Edits to an antibody Fv against a DUF3572 family protein

An arginine on one of the target's helices stands out in this site, offering both a positive charge and a long stem to lean against. The target is a DUF3572 family protein from Sphingomonadales, possibly a single domain of it. All structures and binding effects described here were computed, and none was measured.

Target sequence: MDPILALRALTEILSDETMRGRFLDLTGYDPATLRARAGEPDVANAVASFLNGHEPDLLAIARALDVKPEALAR

Starting antibody Fv: VH: QVQLQESGPGLVKPSETLSLTCTVSGGSIGGYYWSWIRQPPGKGLEWIGYISSSGNTNYNPSLKSRVTISVDTSKKQFSLKLSSVTAADTAVYYCARLPFLYILRLESIWGQGTMVTVSS VL: QSALTQPASVSGSPGQSITISCTGTSSDGGDIDYVSWYQQHPGKAPKFMIYDATNRASGVSNRFSGSKSGNTASLTISGLQAEDEADYYCSSDDSSGIYAFGGGTKLTVL

Folding the sequences together gives this model.
Amino acid sequence: MDPILALRALTEILSDETMRGRFLDLTGYDPATLRARAGEPDVANAVASFLNGHEPDLLAIARALDVKPEALAR
Amino acid sequence: QVQLQESGPGLVKPSETLSLTCTVSGGSIGGYYWSWIRQPPGKGLEWIGYISSSGNTNYNPSLKSRVTISVDTSKKQFSLKLSSVTAADTAVYYCARLPFLYILRLESIWGQGTMVTVSS
Amino acid sequence: QSALTQPASVSGSPGQSITISCTGTSSDGGDIDYVSWYQQHPGKAPKFMIYDATNRASGVSNRFSGSKSGNTASLTISGLQAEDEADYYCSSDDSSGIYAFGGGTKLTVL
């Protein structure tokens, strides 16, 4: 996934209270770590894995970013 | 190239609502934080608040009771409403995309600013 | 307005180097690792100079550099020129998502 696209996706994920909670629970990140490491490949991989495992979230984030879901899934 | 442009009335009467719109052109609106900033004549910059394209907001605590920021993603616009204005709200108002929270390594982009005067 | 403290003014002569400080408070997480710097000439919008404490924005002269140490970020201008006379603002957000500007520093070139 493009690094900038991953950061934009992360921003939208953390903007929704329910999606934020699931993301933090599943990935084990805390917000301070995400802020410090947001540009790193591990965070981008976590975003991709989260969206690949949750089709309704993938479609919602794709719509919010105005991109095709395929850009986020890999 | 992303560009921002403020629009709205330059004169607002005391006790009324100041209303401004920022139009984003040349890029996508989603995945960023979009801010309003103001600067009273001869004074410093004051951040008012932000909105995300999903409609999530946060406001400067000193202004929060009077501020509403909204977004229209289909028009690539976000708006400021500041209620119950006084002469103290006279300022140049800017819209901007700021490096914020999880997007710290992104350059900021500013509109040119619009002067709003609160006067009888 | 801000938990970021800047000197009200600094001055220097052409060709000198000057430094503008920006000090955070510890009460709001006081971390200035993510400070931005802006230059503002009279009647103009702020110009983005530095982000993430040390990175120059596109088109910014290498005479401008950012640094950080402890609770203080610094903007250094080397080879001072008349056009550097402006107001300079630091800015950052805190962990709660509140953004703030420093009070601003007026640079006078003597």

HC and LC mark the antibody's heavy and light chains, each numbered sequentially. Residues with neither label belong to the target.

That arginine, Arg35, initially formed a salt bridge with LC Asp93 and lay against LC Tyr34, HC Tyr102 and HC Leu104. Elsewhere, the backbones of HC Gly30 and HC Gly31 hydrogen-bonded to Arg8 and Glu12 respectively, HC Tyr32 rested on Arg8, and HC Ser53 and HC Ser54 bonded to Glu12. Each candidate was made from the incumbent, the best design so far, and compared with it.

1. With leucine in place of HC Gly30, computed binding went down sharply. The glycine backbone in CDR-H1 had hydrogen-bonded to Arg8, but the candidate had no reliable pose. A branched side chain may crowd this approach or disfavor a backbone shape that glycine allows.

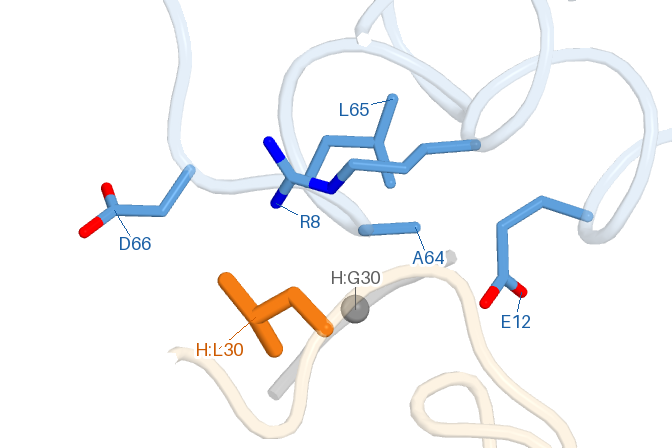
Leucine in place of HC Gly30 is shown with target Arg8, Glu12 and Leu65, with the old residue gray, the new orange and the target's blue. Dashes in these pictures mark polar contacts in a single prediction; a bond that most other predictions lack is treated as absent in the text.

2. Lysine in place of HC Ser53 made the modelled interaction weaker. The serine in CDR-H2 had hydrogen-bonded to Glu12, whereas lysine lay against Ala64 and bonded to its backbone. Despite its complementary charge, lysine was probably too long to meet the glutamate.

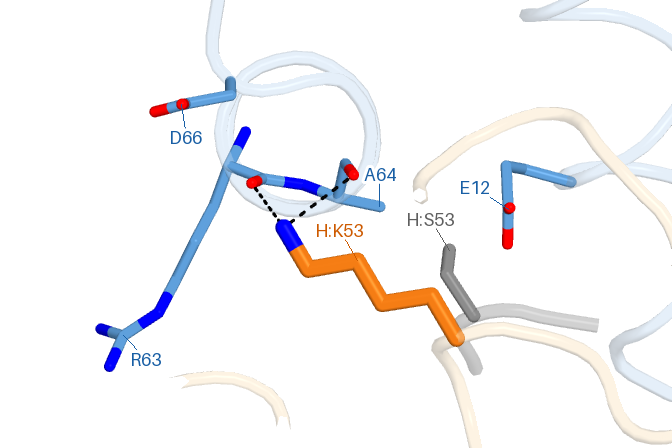
Lysine in place of HC Ser53 is shown near target Glu12 and Ala64.

3. Lysine in place of HC Ser28, together with serine in place of HC Gly31, was predicted to be very harmful. HC Ser28 had only grazed Arg8 and Leu65, while the glycine backbone had bonded to Glu12. No dependable pose emerged. Repulsion from Arg8 or crowding at the glycine could be responsible.

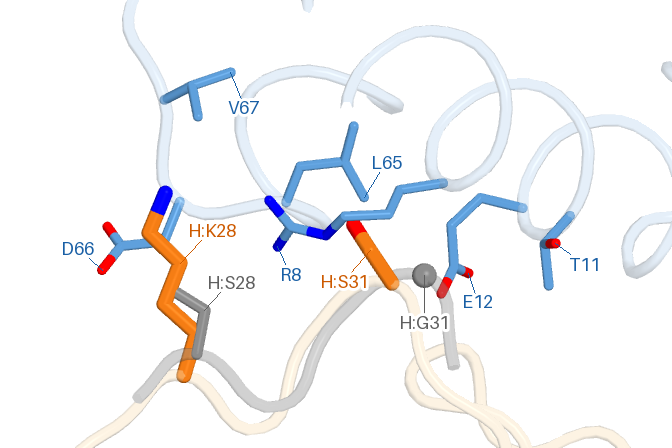
Lysine in place of HC Ser28 and serine in place of HC Gly31 are laid onto the earlier pose near target Arg8 and Glu12.

4. Given serine in place of HC Asn56 and asparagine in place of LC Asp93, the modelled interaction became much weaker. HC Asn56 had touched Ser15 and bonded to its backbone, and LC Asp93 had paired with Arg35. The candidate could not be placed with confidence, and the effects of shortening one side chain and neutralizing the other could not be separated.

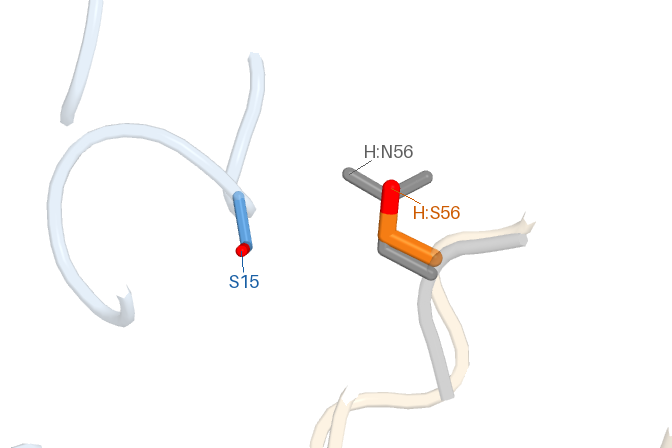
Serine in place of HC Asn56 is shown beside target Ser15.

5. Computed binding went down with glutamine in place of LC Asp93. The salt bridge from this CDR-L3 position to Arg35 vanished, and glutamine found no lasting contact. LC Asp33 and LC Asp52 paired with the arginine instead, apparently without making up the loss.

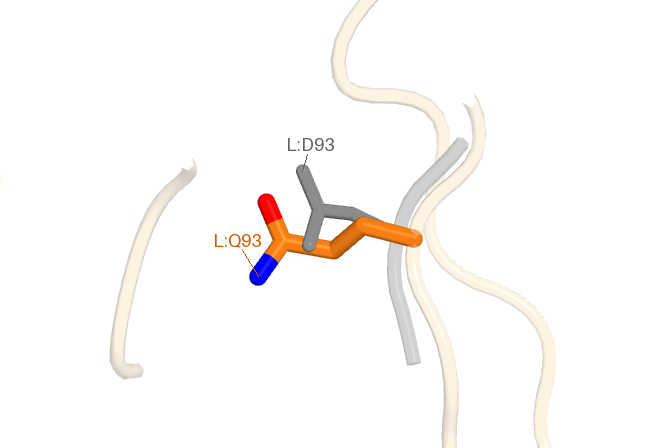
Glutamine in place of LC Asp93 is shown with the old binder laid onto the new pose.

6. Leucine in place of LC Gly97 was predicted to be helpful. Glycine had made no consistent contact, while leucine brushed Leu14 and Arg20, perhaps adding a little nonpolar cover from CDR-L3. HC Tyr102 also traded Arg35 for Arg20, and HC Tyr33 took over the bond to the Ser15 backbone from HC Asn56, so the benefit may have been partly indirect. This candidate became the incumbent.

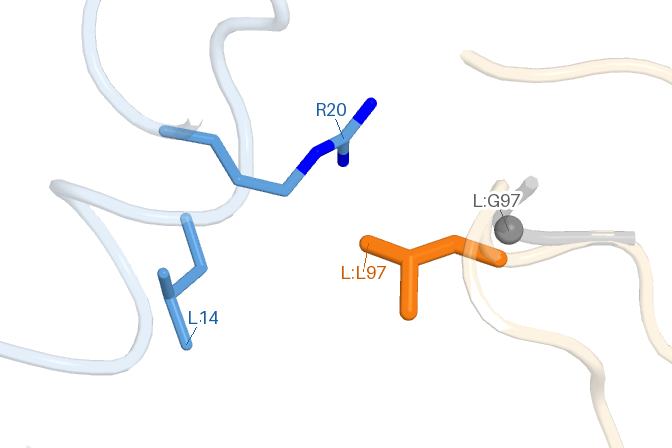
Leucine in place of LC Gly97 is shown near target Leu14 and Arg20, with the old binder laid onto the new pose.

7. The modelled interaction got weaker with proline in place of HC Leu101. The leucine in CDR-H3 had rested on Pro31 and bonded through its backbone to Arg35. Proline merely lay against Arg35, and neighboring contacts rearranged. Its ring restricts the backbone and may have reshaped the loop unfavorably.

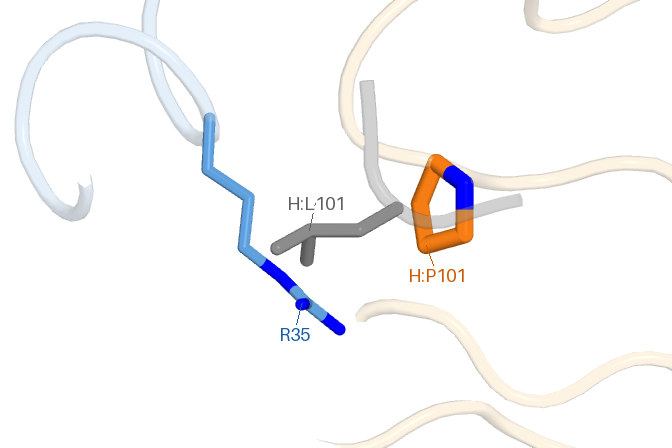
Proline in place of HC Leu101 is shown beside target Arg35, with the old binder laid onto the new pose.

8. Valine in place of LC Ala53 was predicted to be harmless, with binding about the same. Neither residue engaged the target from CDR-L2. Some CDR-H3 contacts with Arg35 and Arg20 disappeared, including the backbone bond from HC Leu101, suggesting that they were dispensable. The edit was not kept.

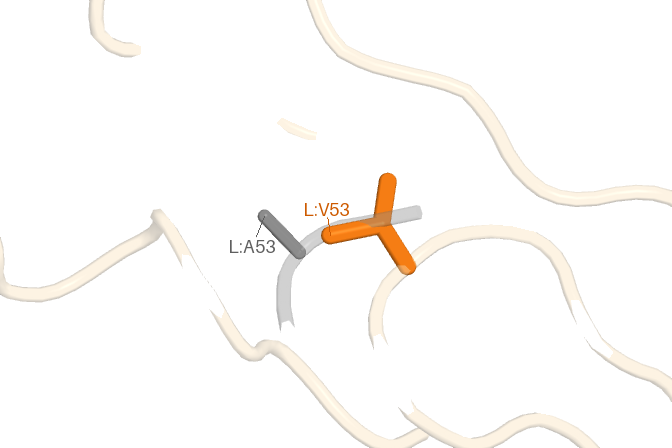
Valine in place of LC Ala53 is shown, with no target residue close enough to draw.

9. With glutamate in place of HC Tyr32, computed binding fell. The ring had lain against Arg8, but glutamate only skimmed Thr11 and Glu12 and formed no salt bridge. The arginine seemed better served here by a broad aromatic face than by an opposite charge.

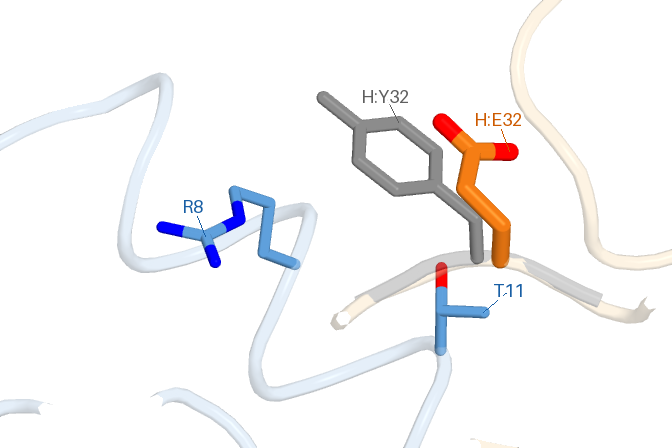
Glutamate in place of HC Tyr32 is shown near target Arg8 and Thr11.

10. Glycine in place of HC Leu106 made the modelled interaction stronger. Neither residue had a steady hold on the target. HC Tyr102 returned to Arg35, while hydrogen bonds from HC Gly31, HC Tyr33 and HC Leu101 were lost. These contacts do not explain the gain, though CDR-H3 may have settled differently. The new incumbent carried this edit alongside LC Leu97.

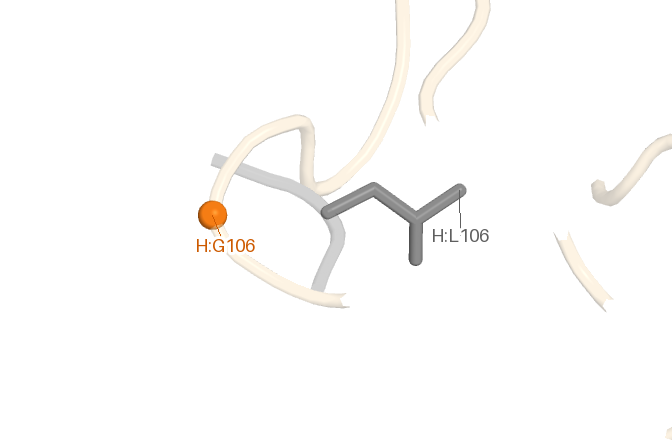
Glycine in place of HC Leu106 is shown with the old binder laid onto the new pose.

11. Tyrosine in place of HC Asn56, combined with leucine in place of LC Asp93, sent computed binding far down. The asparagine had bonded to Ser15 and touched Asp16, and the aspartate had paired with Arg35. No trustworthy pose remained. Added bulk near Ser15, the lost charge, or both could account for this.

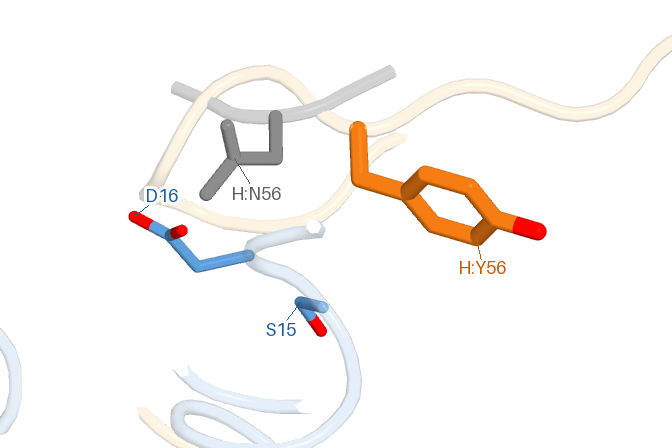
Tyrosine in place of HC Asn56 is shown near target Ser15 and Asp16.

12. Tryptophan in place of HC Ser28 and valine in place of HC Ser54 were together predicted to be very harmful. Tryptophan pressed against Arg8, which serine had scarcely reached, but HC Tyr32 lost its contact there. Valine gave up the serine's hydrogen bonds to Glu12 and lay against Ile61 and Ala64. The pose shifted, and new bonds to Ser15 and Glu12 from other residues apparently did not compensate.

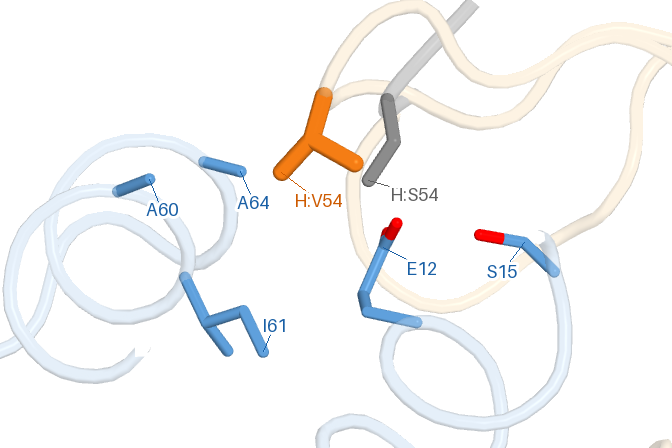
Valine in place of HC Ser54 is shown with target Glu12, Ile61 and Ala64.

13. Computed binding went up with aspartate in place of LC Ser95 and arginine in place of LC Ile98. Neither original residue had engaged the target, nor did the new arginine. The aspartate formed a salt bridge with Arg35, touched Pro31 and bonded through its backbone to Arg20, while LC Asp93 added a backbone bond to Arg35. Extra negative charge beside Arg35 is a plausible cause, although neither edit was tested alone. Both entered the incumbent.

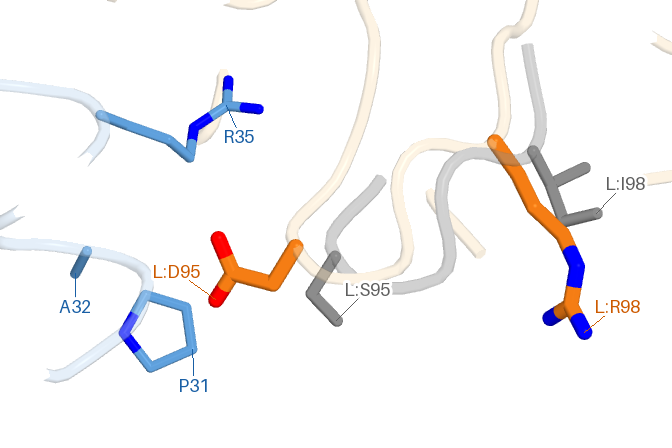
Aspartate in place of LC Ser95 and arginine in place of LC Ile98 are shown with target Pro31, Ala32 and Arg35.

14. Glycine in place of HC Tyr32 left the modelled interaction far weaker. The ring's contact with Arg8 gave way to faint ones with Thr11 and Glu12. HC Ser28 gained a bond to Arg8, but HC Ser53 lost its bonds to Glu12 and the Ala64 backbone. The tyrosine may therefore help position the neighboring loop as well.

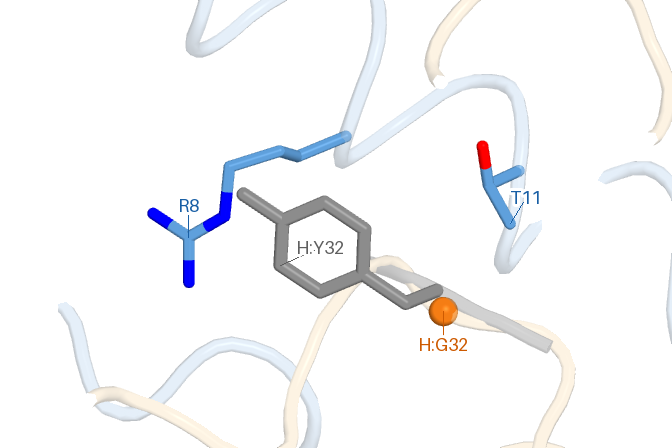
Glycine in place of HC Tyr32 is shown near target Arg8 and Thr11.

15. Valine in place of HC Tyr32, paired with histidine in place of LC Asp93, was predicted to do great harm. The edits removed the ring on Arg8 and a charged partner of Arg35, and no convincing pose was found. Both positions had already proved sensitive to single edits, so either could have contributed.

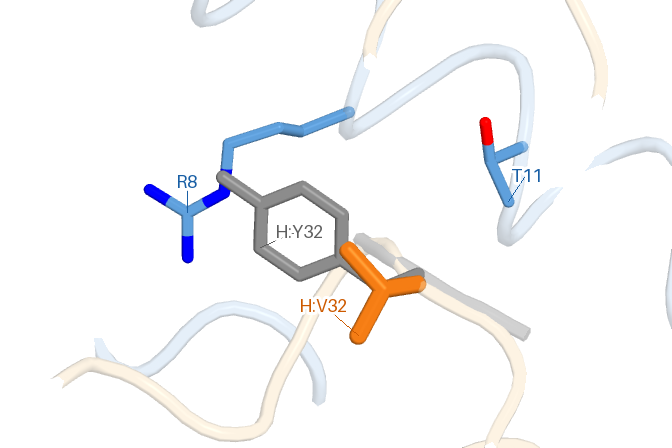
Valine in place of HC Tyr32 is shown near target Arg8 and Thr11.

16. With arginine in place of HC Ser54 and tryptophan in place of LC Tyr34, computed binding declined. Serine had bonded to Glu12 through both backbone and side chain. Arginine bonded to the glutamate's backbone without forming a salt bridge and spread toward Ile61 and Ala64. Tryptophan kept the contact with Arg35 and added Ala36, but LC Asp95 lost Arg20 and Pro31. Either larger residue may have disturbed the fit.

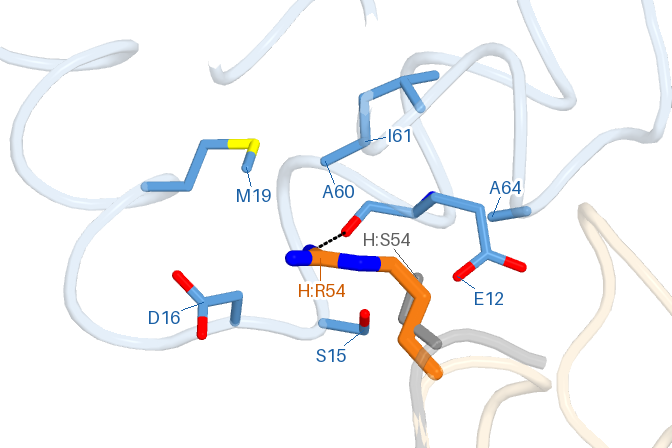
Arginine in place of HC Ser54 is shown with target Glu12, Ile61 and Ala64.

17. Tryptophan in place of HC Gly31 made the modelled interaction much weaker. The glycine backbone had bonded to Glu12, and the candidate had no credible pose. Together with the earlier serine candidate, this suggests little room for a side chain against the helix.

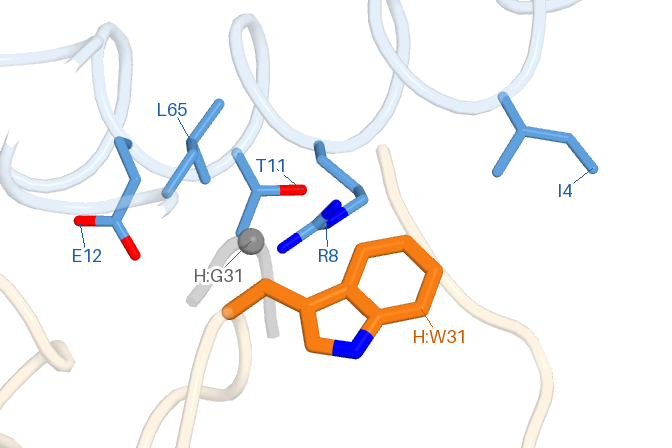
Tryptophan in place of HC Gly31 is shown among target Arg8, Thr11 and Glu12.

The best design was candidate 13, carrying HC Gly106, LC Asp95, LC Leu97 and LC Arg98. Its predicted binding was far stronger than that of the start, and its interface was modelled with confidence.

Final antibody Fv: VH: QVQLQESGPGLVKPSETLSLTCTVSGGSIGGYYWSWIRQPPGKGLEWIGYISSSGNTNYNPSLKSRVTISVDTSKKQFSLKLSSVTAADTAVYYCARLPFLYILRGESIWGQGTMVTVSS VL: QSALTQPASVSGSPGQSITISCTGTSSDGGDIDYVSWYQQHPGKAPKFMIYDATNRASGVSNRFSGSKSGNTASLTISGLQAEDEADYYCSSDDDSLRYAFGGGTKLTVL

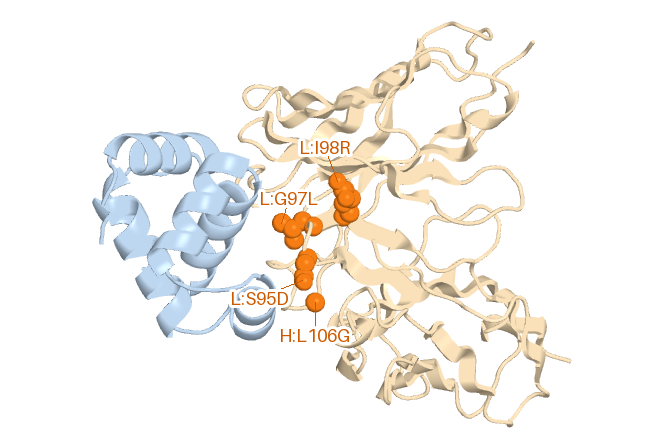
The final complex is shown with the target pale blue, the binder pale orange and the side chains that differ from the start as orange spheres.

For this target, the predictions favor surrounding Arg35 with aspartates at LC 93 and probably LC 95, with LC Tyr34 and HC Leu101 lying against it. Along the helix bearing Arg8, Glu12 and Ser15, they favor glycines at HC 30 and HC 31, a tyrosine ring at HC 32, and compact hydrogen-bonding residues: serines at HC 53 and HC 54 and asparagine at HC 56. The evidence for HC 54 and HC 56 comes only from paired edits. Leucine at LC 97 and glycine at HC 106 are also favored, for less clear reasons. The predictions argue against adding bulk at the CDR-H1 glycines, removing the ring on Arg8, neutralizing LC Asp93, putting proline at HC 101, or offering Glu12 a long basic side chain where a serine already fits.